Q: The target is a DUF262 domain-containing protein from Cytophagales.

Target sequence: MLRFYLLADEAPNPQPTALERLPPAGELTEDSFAQLQHQRLVEGRLDYHTGFRWSSSAVQAKLQLLLQQFPQVRPATDPGATAEQQLLLILLNASAQHTGVFALAG

Starting minibinder: SNSGEPLTPGEKRKLLLQMSRIARIILKARGVDAPNEEHLDEAVDFLFEWFPELRAKVSREELKEALREFFEALARQ

A model of the two together, with the target as the first chain:
């Protein structure tokens, strides 16, 4: 699972031991991450295993792009959630707090 | 046993601002920069659907007015 955490744009990248204290935003399966890269909703140069972050403005831009491509998508948390549903939940949680995110596979 | 405590006025303003920012993104995704009343109603419907707990914290009228004020303020920038 690629795990996402809410992270303010000003905050430094968290140490791995600090991740448990960060608010979770959601998760992507490895298959969903790859699918979203093919759909150009996740940057193709990002690696599932190395970690990355998106600023709050990147979160907002991706949310807009996701809703343009999938206007009927709704958030879901269950194991049957589609890639776009998994991403929507992450982007909505970050947008509601006006933060970016930090992502790391765990 | 105690749940559902009322929001303070400051907490409510923060919540409404957060929802207004999401409404802007929803409407931008639909090609709407200057929403009319029907657009605002649609955005309120999405917000209540996506954040079900919101109905316990704000009324529909409060949310719609906050969105209207938010977009009016943006138009003045």
């Amino acid at each position: 699972m690629l795990r996402f955490y809410l992270l303010a744009d000003e905050a430094p990248n968290p140490q791995p031991t600090a991740l448990e204290r960060l608010p979770p935003a959601g998760e992507l399966t490895e298959d969903s991450f790859a699918q979203l890269q093919h759909q150009r909703l996740v940057e193709g140069r990002l690696d599932y295993h190395t970690g990355f972050r998106w600023s709050s403005s990147a979160v907002q831009a991706k949310l807009q792009l996701l809703l343009q491509q999938f206007p009927q998508v709704r958030p879901a948390t269950d194991p049957g959630a589609t890639a776009e549903q998994q991403l929507l939940l992450i982007l909505l949680n970050a947008s509601a707090q006006h933060t970016g995110v930090f992502a790391l596979a765990g | 046993s105690n749940s559902g405590e009322p929001l303070t006025p400051g907490e409510k303003r923060k919540l409404l601002l957060q929802m207004s920012r999401i409404a802007r993104i929803i409407l931008k995704a639909r090609g709407v920069d200057a929403p009319n009343e029907e657009h605002l109603d649609e955005a309120v419907d999405f917000l209540f659907e996506w954040f079900p707990e919101l109905r316990a914290k704000v009324s529909r009228e409060e949310l719609k007015e906050a969105l209207r004020e938010f977009f009016e303020a943006l138009a003045r920038q």

All structures and binding changes here are computed predictions, not laboratory measurements.

What do the binder mutations p.Lys28Arg and p.Trp50Phe do in round 1?

A: Predicted affinity rises sharply, and this variant becomes the incumbent, the design that further mutations build on. On binder helix 2, Phe50 keeps tryptophan's packing against target Pro75 and Leu92 but leaves target Leu67. On helix 1, Arg28, like lysine, only grazes target Gln64 and Gln68. This round alone cannot divide the credit.

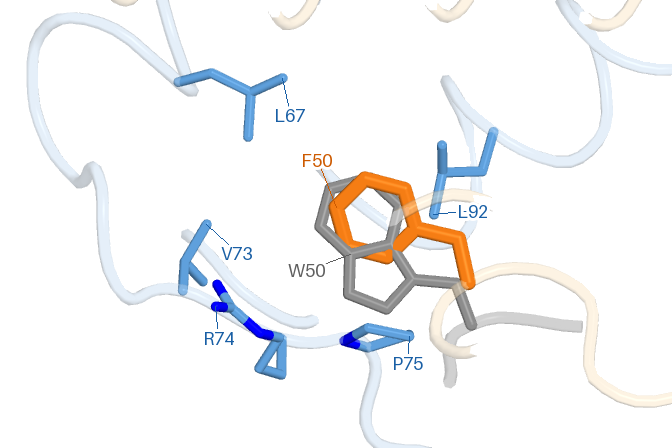
Binder p.Trp50Phe, with the old side chain gray, the new one orange, and target residues, including Leu67, Pro75 and Leu92, blue. Throughout, dashed lines are the polar contacts of just the one model drawn; the text follows the consensus of the predictions, so the two can differ.

Q: What about p.Arg21Met with p.Ala29Lys in round 2?

A: The pair ranks far lower. In the incumbent's helix 1, Arg21 skims target His98, while Ala29 nestles against target Gln64, Leu67 and Gln68. The variant cannot be placed reliably. Lysine may crowd alanine's spot, but either mutation could be responsible.

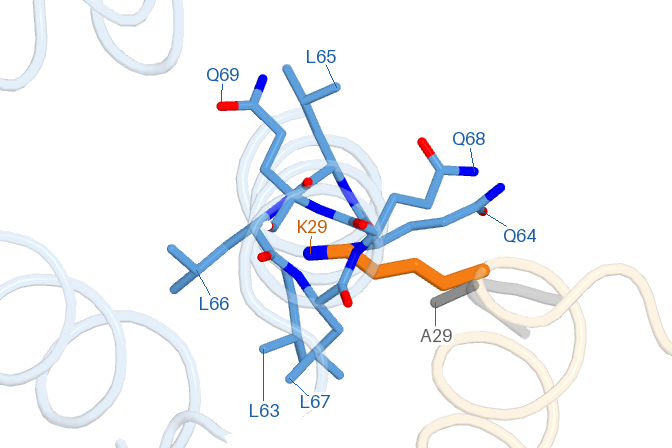
Binder p.Ala29Lys, overlaid on the earlier pose near target Gln64, Leu67 and Gln68.

Q: And p.Ile25Gln in round 3?

A: It is predicted to weaken binding greatly. Ile25, on helix 1, lies against target Gln60, Leu63 and Gln64. Glutamine adds a hydrogen bond to the Gln60 backbone but loses Gln64, and binder Phe51 parts from target Leu92 and Ala96. The polar bond apparently cannot replace hydrophobic packing.

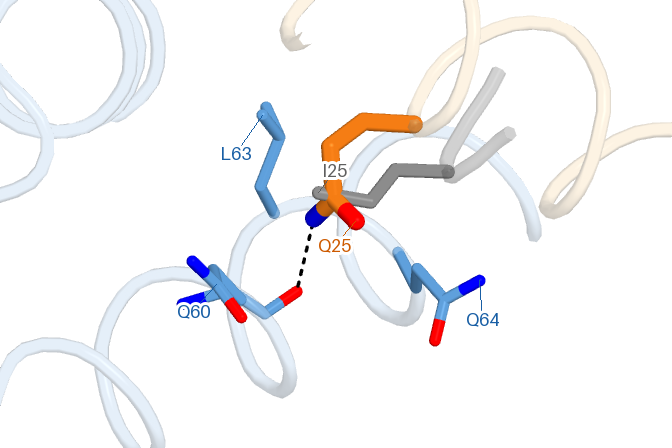
Binder p.Ile25Gln beside target Gln60, Leu63 and Gln64.

Q: Round 4 combines p.Glu49Asp and p.Phe50Thr. What happens?

A: The calculation strongly disfavors them. Asp49 retains the salt bridge to target Arg74 without glutamate's packing, and Thr50 still meets target Pro75 and Leu92. The smaller side chains may fill this patch less well, though their effects are not separated.

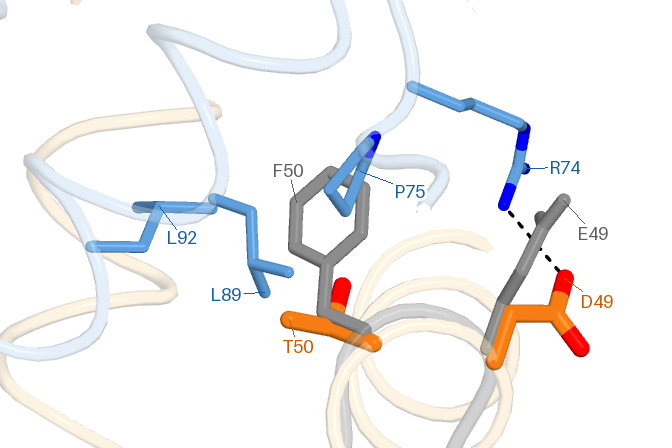
Binder p.Glu49Asp and p.Phe50Thr near target Arg74, Pro75 and Leu92, with the old binder overlaid on the new pose.

Q: How does p.Glu49Val fare in round 5?

A: Predicted affinity falls steeply. Glu49 both rests against target Arg74 and pairs with its charge, whereas the valine variant has no dependable arrangement on the target. Losing the salt bridge is a plausible cause.

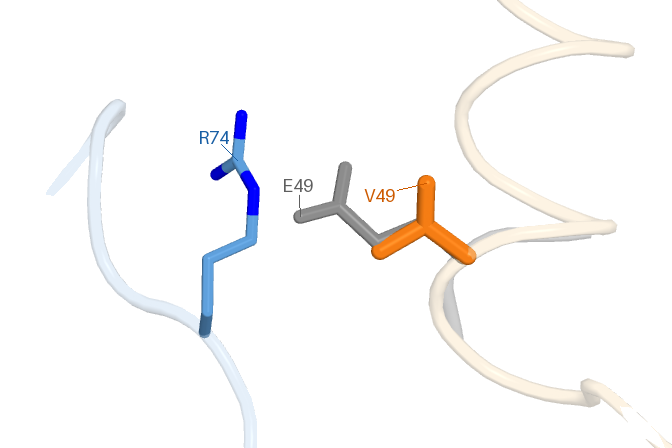
Binder p.Glu49Val, overlaid on the earlier pose beside target Arg74.

Q: What of p.Ala29Ser plus p.Glu49Trp in round 6?

A: The predicted effect is strongly negative. The binder's placement is uncertain, so its new contacts are unknown. Tryptophan cannot form the salt bridge to target Arg74, and serine adds polarity where alanine meets target Leu67; either might matter.

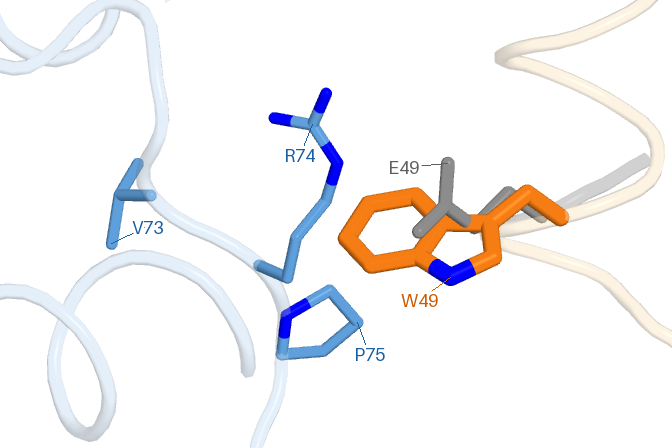
Binder p.Glu49Trp, overlaid on the earlier pose near target Val73, Arg74 and Pro75.

Q: And round 7, p.Phe46Lys?

A: It ranks far below the incumbent. Phe46, on helix 2, leans on target Arg74, while Lys46 finds no consistent partner and the binder sits differently. An aromatic face can suit arginine, whereas another positive charge probably repels it.

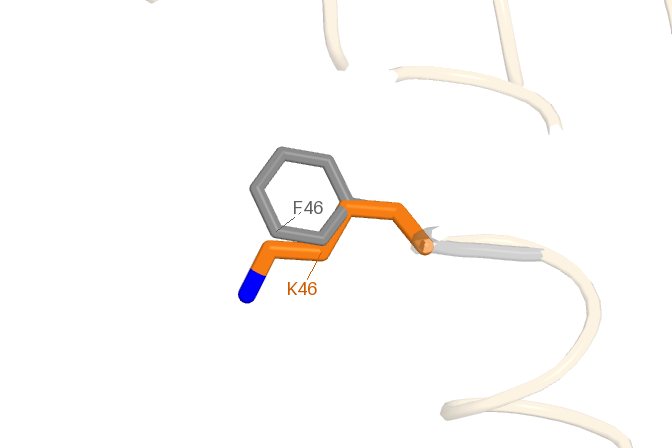
Binder p.Phe46Lys, with the old binder overlaid on the new pose.

Q: What does p.Ala29Gln do in round 8?

A: It is predicted to weaken binding substantially. Alanine's fit against target Gln64, Leu67 and Gln68 gives way to an unresolved placement, suggesting limited room for a longer side chain.

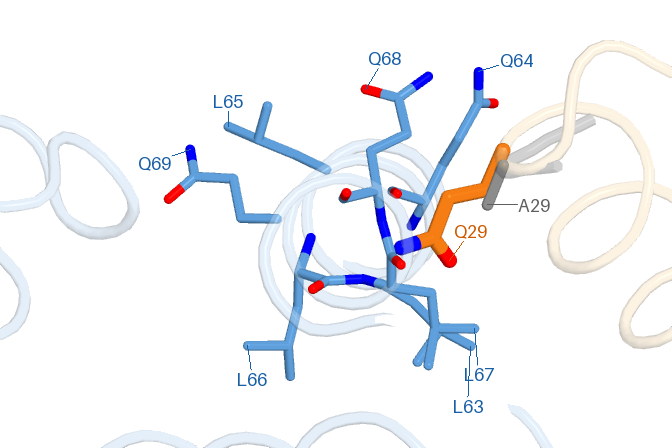
Binder p.Ala29Gln, overlaid on the earlier pose near target Gln64, Leu67 and Gln68.

Q: How about p.Phe50Ile in round 9?

A: It ranks lower. Isoleucine still reaches target Pro75 and Leu92, and binder Gln18 even gains a hydrogen bond to the target's Ala96 backbone. These contacts do not explain the drop, though a flat ring may fit better than a branched chain.

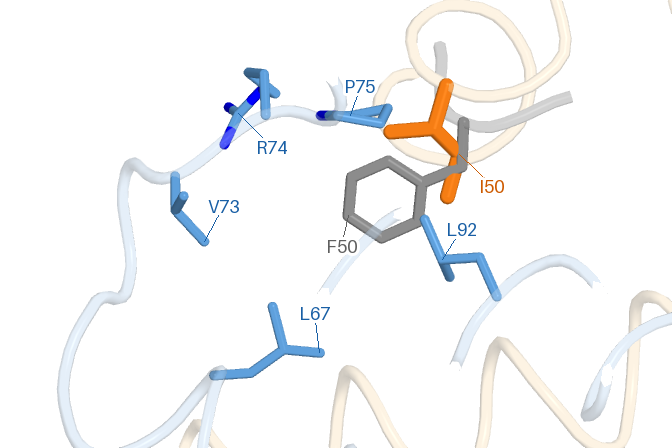
Binder p.Phe50Ile with target Leu67, Pro75 and Leu92.

Q: Round 10 brings p.Leu67Val, at the binder's own position 67. What follows?

A: Predicted affinity rises, making this the new incumbent. Neither side chain, on helix 4, consistently touches the target, although binder Met19 now meets target Ala96. The effect may be indirect, through how the binder's helices settle together.

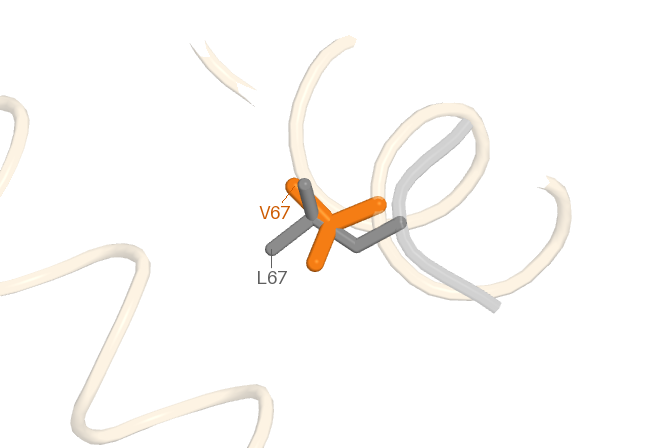
Close-up of binder p.Leu67Val.

Q: What happens with p.Phe50Trp in round 11?

A: Restoring tryptophan is strongly disfavored by the calculation. Both rings cover target Pro75 and Leu92, but tryptophan touches target Leu67, where this incumbent's phenylalanine touches target Arg74. The larger ring seems a poorer fit, which suggests that Phe50 contributes to the gain in round 1.

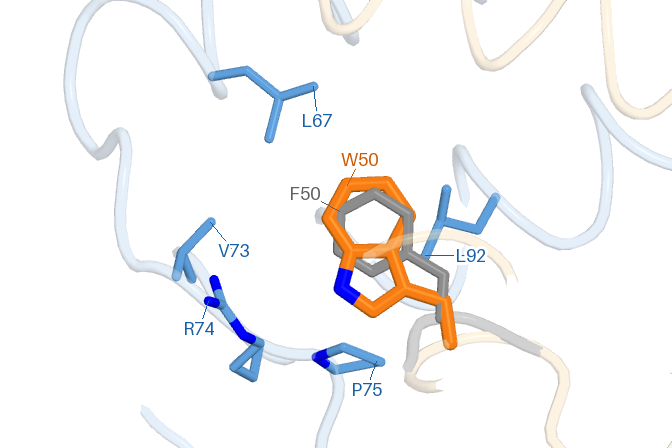
Binder p.Phe50Trp among target Leu67, Arg74, Pro75 and Leu92.

Q: And p.Ile25Met in round 12?

A: Predicted affinity falls a long way. Methionine keeps target Leu63 but gives up isoleucine's contacts with target Gln60 and Gln64. Since glutamine also fares poorly, isoleucine's branched shape probably matters alongside its hydrophobicity.

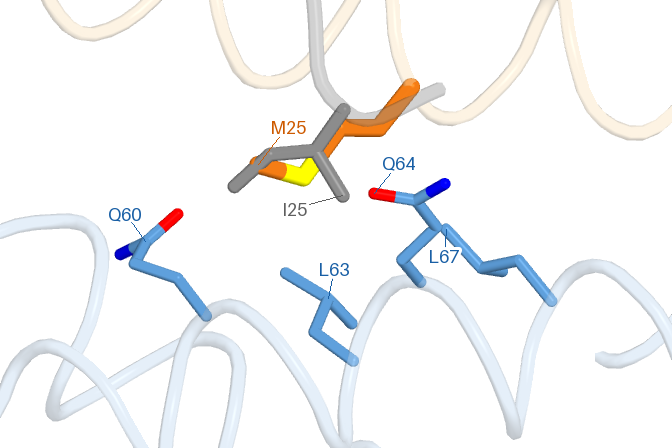
Binder p.Ile25Met beside target Gln60, Leu63 and Gln64.

Q: Where does p.Gln18Asn land in round 13?

A: It ranks higher and becomes the incumbent. Gln18, on helix 1, only brushes target Ala96, Gln97 and His98. Asn18 sits against Ala96 and hydrogen-bonds to its backbone, so the shorter amide appears better positioned. Binder Phe50 also picks up target Leu67.

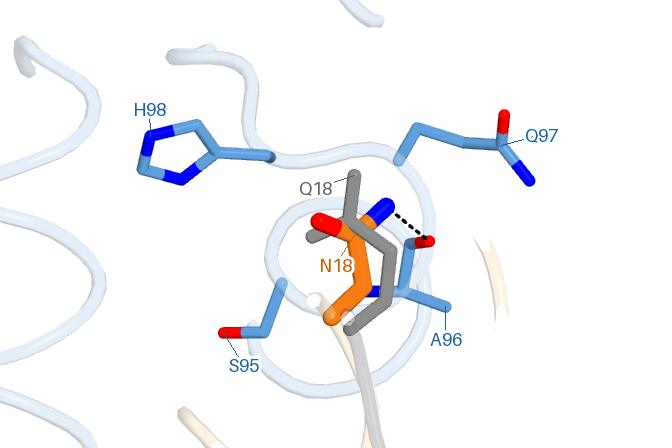
Binder p.Gln18Asn near target Ala96, Gln97 and His98.

Q: Round 14 applies p.Ala29Gln to this incumbent. What is the result?

A: The predicted effect is negative, though less so than in round 8. Glutamine keeps alanine's contact with target Leu67 but loses target Gln68, again consistent with a preference for a small residue.

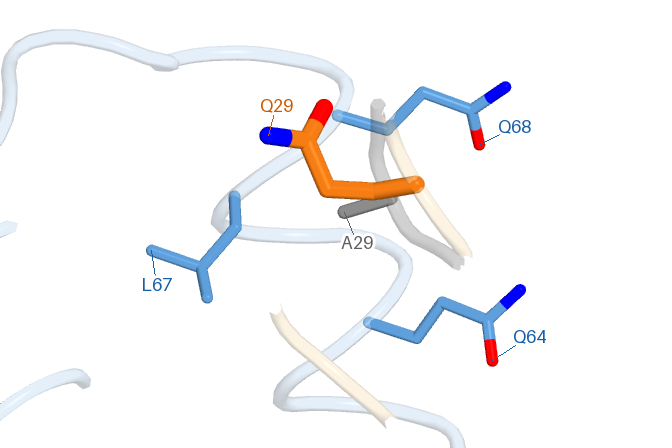
Binder p.Ala29Gln with target Gln64, Leu67 and Gln68.

Q: What about p.Arg21Leu and p.Phe51His in round 15?

A: Together they are predicted to weaken binding markedly. Leu21 largely loses arginine's contact with target His98. In the binder loop, Phe51 lies against target Leu92 and Ala96, whereas the more polar histidine scarcely reaches Ala96. Binder Arg30 also approaches the like-charged target Arg74. Neither mutation can be singled out.

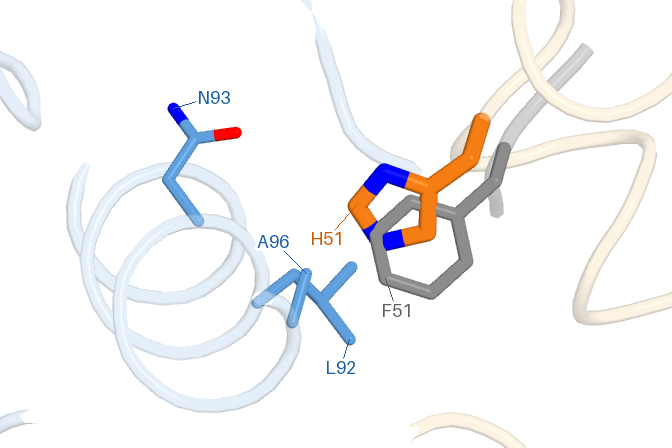
Binder p.Phe51His near target Leu92, Asn93 and Ala96.

Q: And p.Phe46Tyr in round 16?

A: Predicted affinity is essentially unchanged, so the incumbent keeps Phe46. Tyrosine preserves the ring's contact with target Arg74 and adds a hydrogen bond to the target's Pro71 backbone. That bond may only repay the cost of removing water from the hydroxyl.

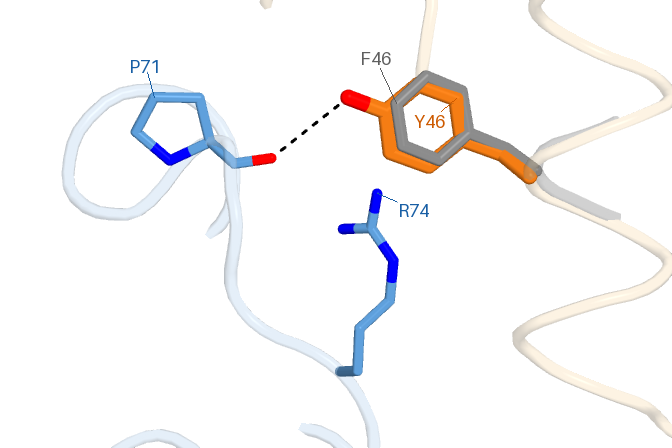
Binder p.Phe46Tyr beside target Pro71 and Arg74.

Q: How do p.Arg28Leu and p.Phe50Glu fare in round 17?

A: The calculation disfavors the pair. Position 28 stays at the fringe of the interface. Glu50 keeps target Pro75 and Leu92, loses target Leu67 and forms a salt bridge with target Arg74, against which binder Glu49 stops packing. The new charge pair may not make up for the ring, but Leu28 could also contribute.

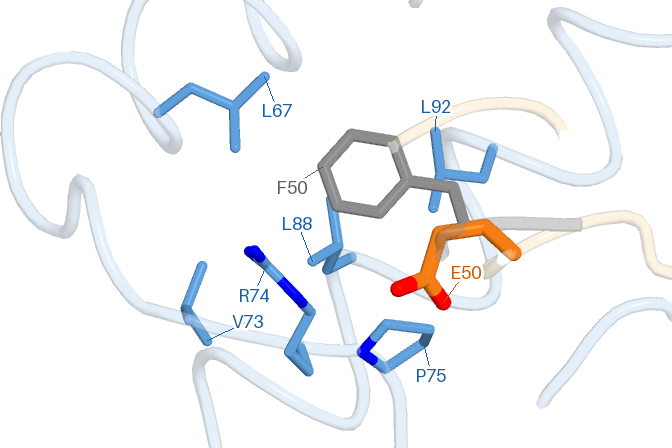
Binder p.Phe50Glu among target Leu67, Arg74, Pro75 and Leu92.

Q: What does p.Arg28Thr do in round 18?

A: It ranks about level, and the incumbent stands. Threonine settles against target Gln64, which arginine only skims, while binder Phe50 loses target Leu67. Position 28 seems not to need a positive charge.

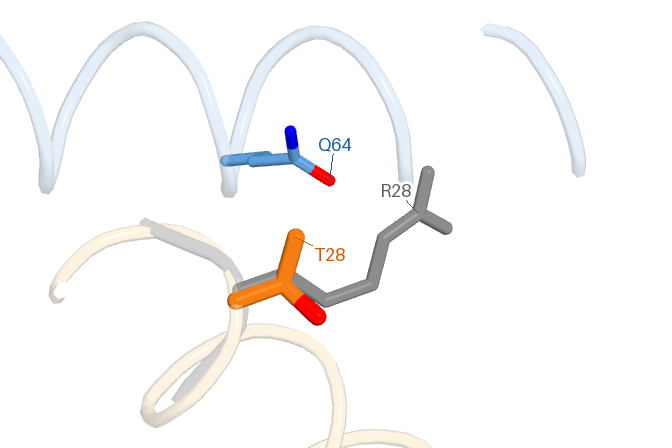
Binder p.Arg28Thr beside target Gln64.

Q: Which design ranks highest overall?

A: The incumbent from round 13, carrying p.Gln18Asn, p.Lys28Arg, p.Trp50Phe and p.Leu67Val. It ranks far above the start, with a confidently predicted interface.

Its sequence: SNSGEPLTPGEKRKLLLNMSRIARIILRARGVDAPNEEHLDEAVDFLFEFFPELRAKVSREELKEAVREFFEALARQ

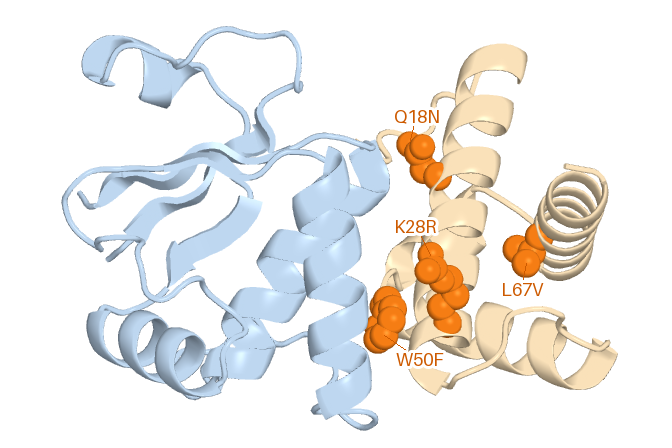
The whole final complex, with the target pale blue, the binder pale orange and side chains that differ from the start as orange spheres.

Q: What does this target want from a binder?

A: On binder helix 1, the predictions favor branched, hydrophobic Ile25 against target Gln60, Leu63 and Gln64, small Ala29 against target Leu67 and Gln68, and the short amide of Asn18 at the target's Ala96 backbone. On helix 2, they favor meeting target Arg74 with acidic Glu49 and either phenylalanine or tyrosine at 46, while Phe50 covers target Leu67, Pro75 and Leu92. Binder Arg21 and Phe51 look worth keeping, though that evidence comes only from paired mutations. Away from the interface, binder Val67 is preferred to leucine, and at its edge position 28 accepts threonine.

The predictions argue against long side chains at 29, unbranched replacements at 25, lysine at 46, losing the acid at 49, and tryptophan or isoleucine at 50. Overall, they tend to favor a close fit, and an extra hydrogen bond or salt bridge does not guarantee a higher rank.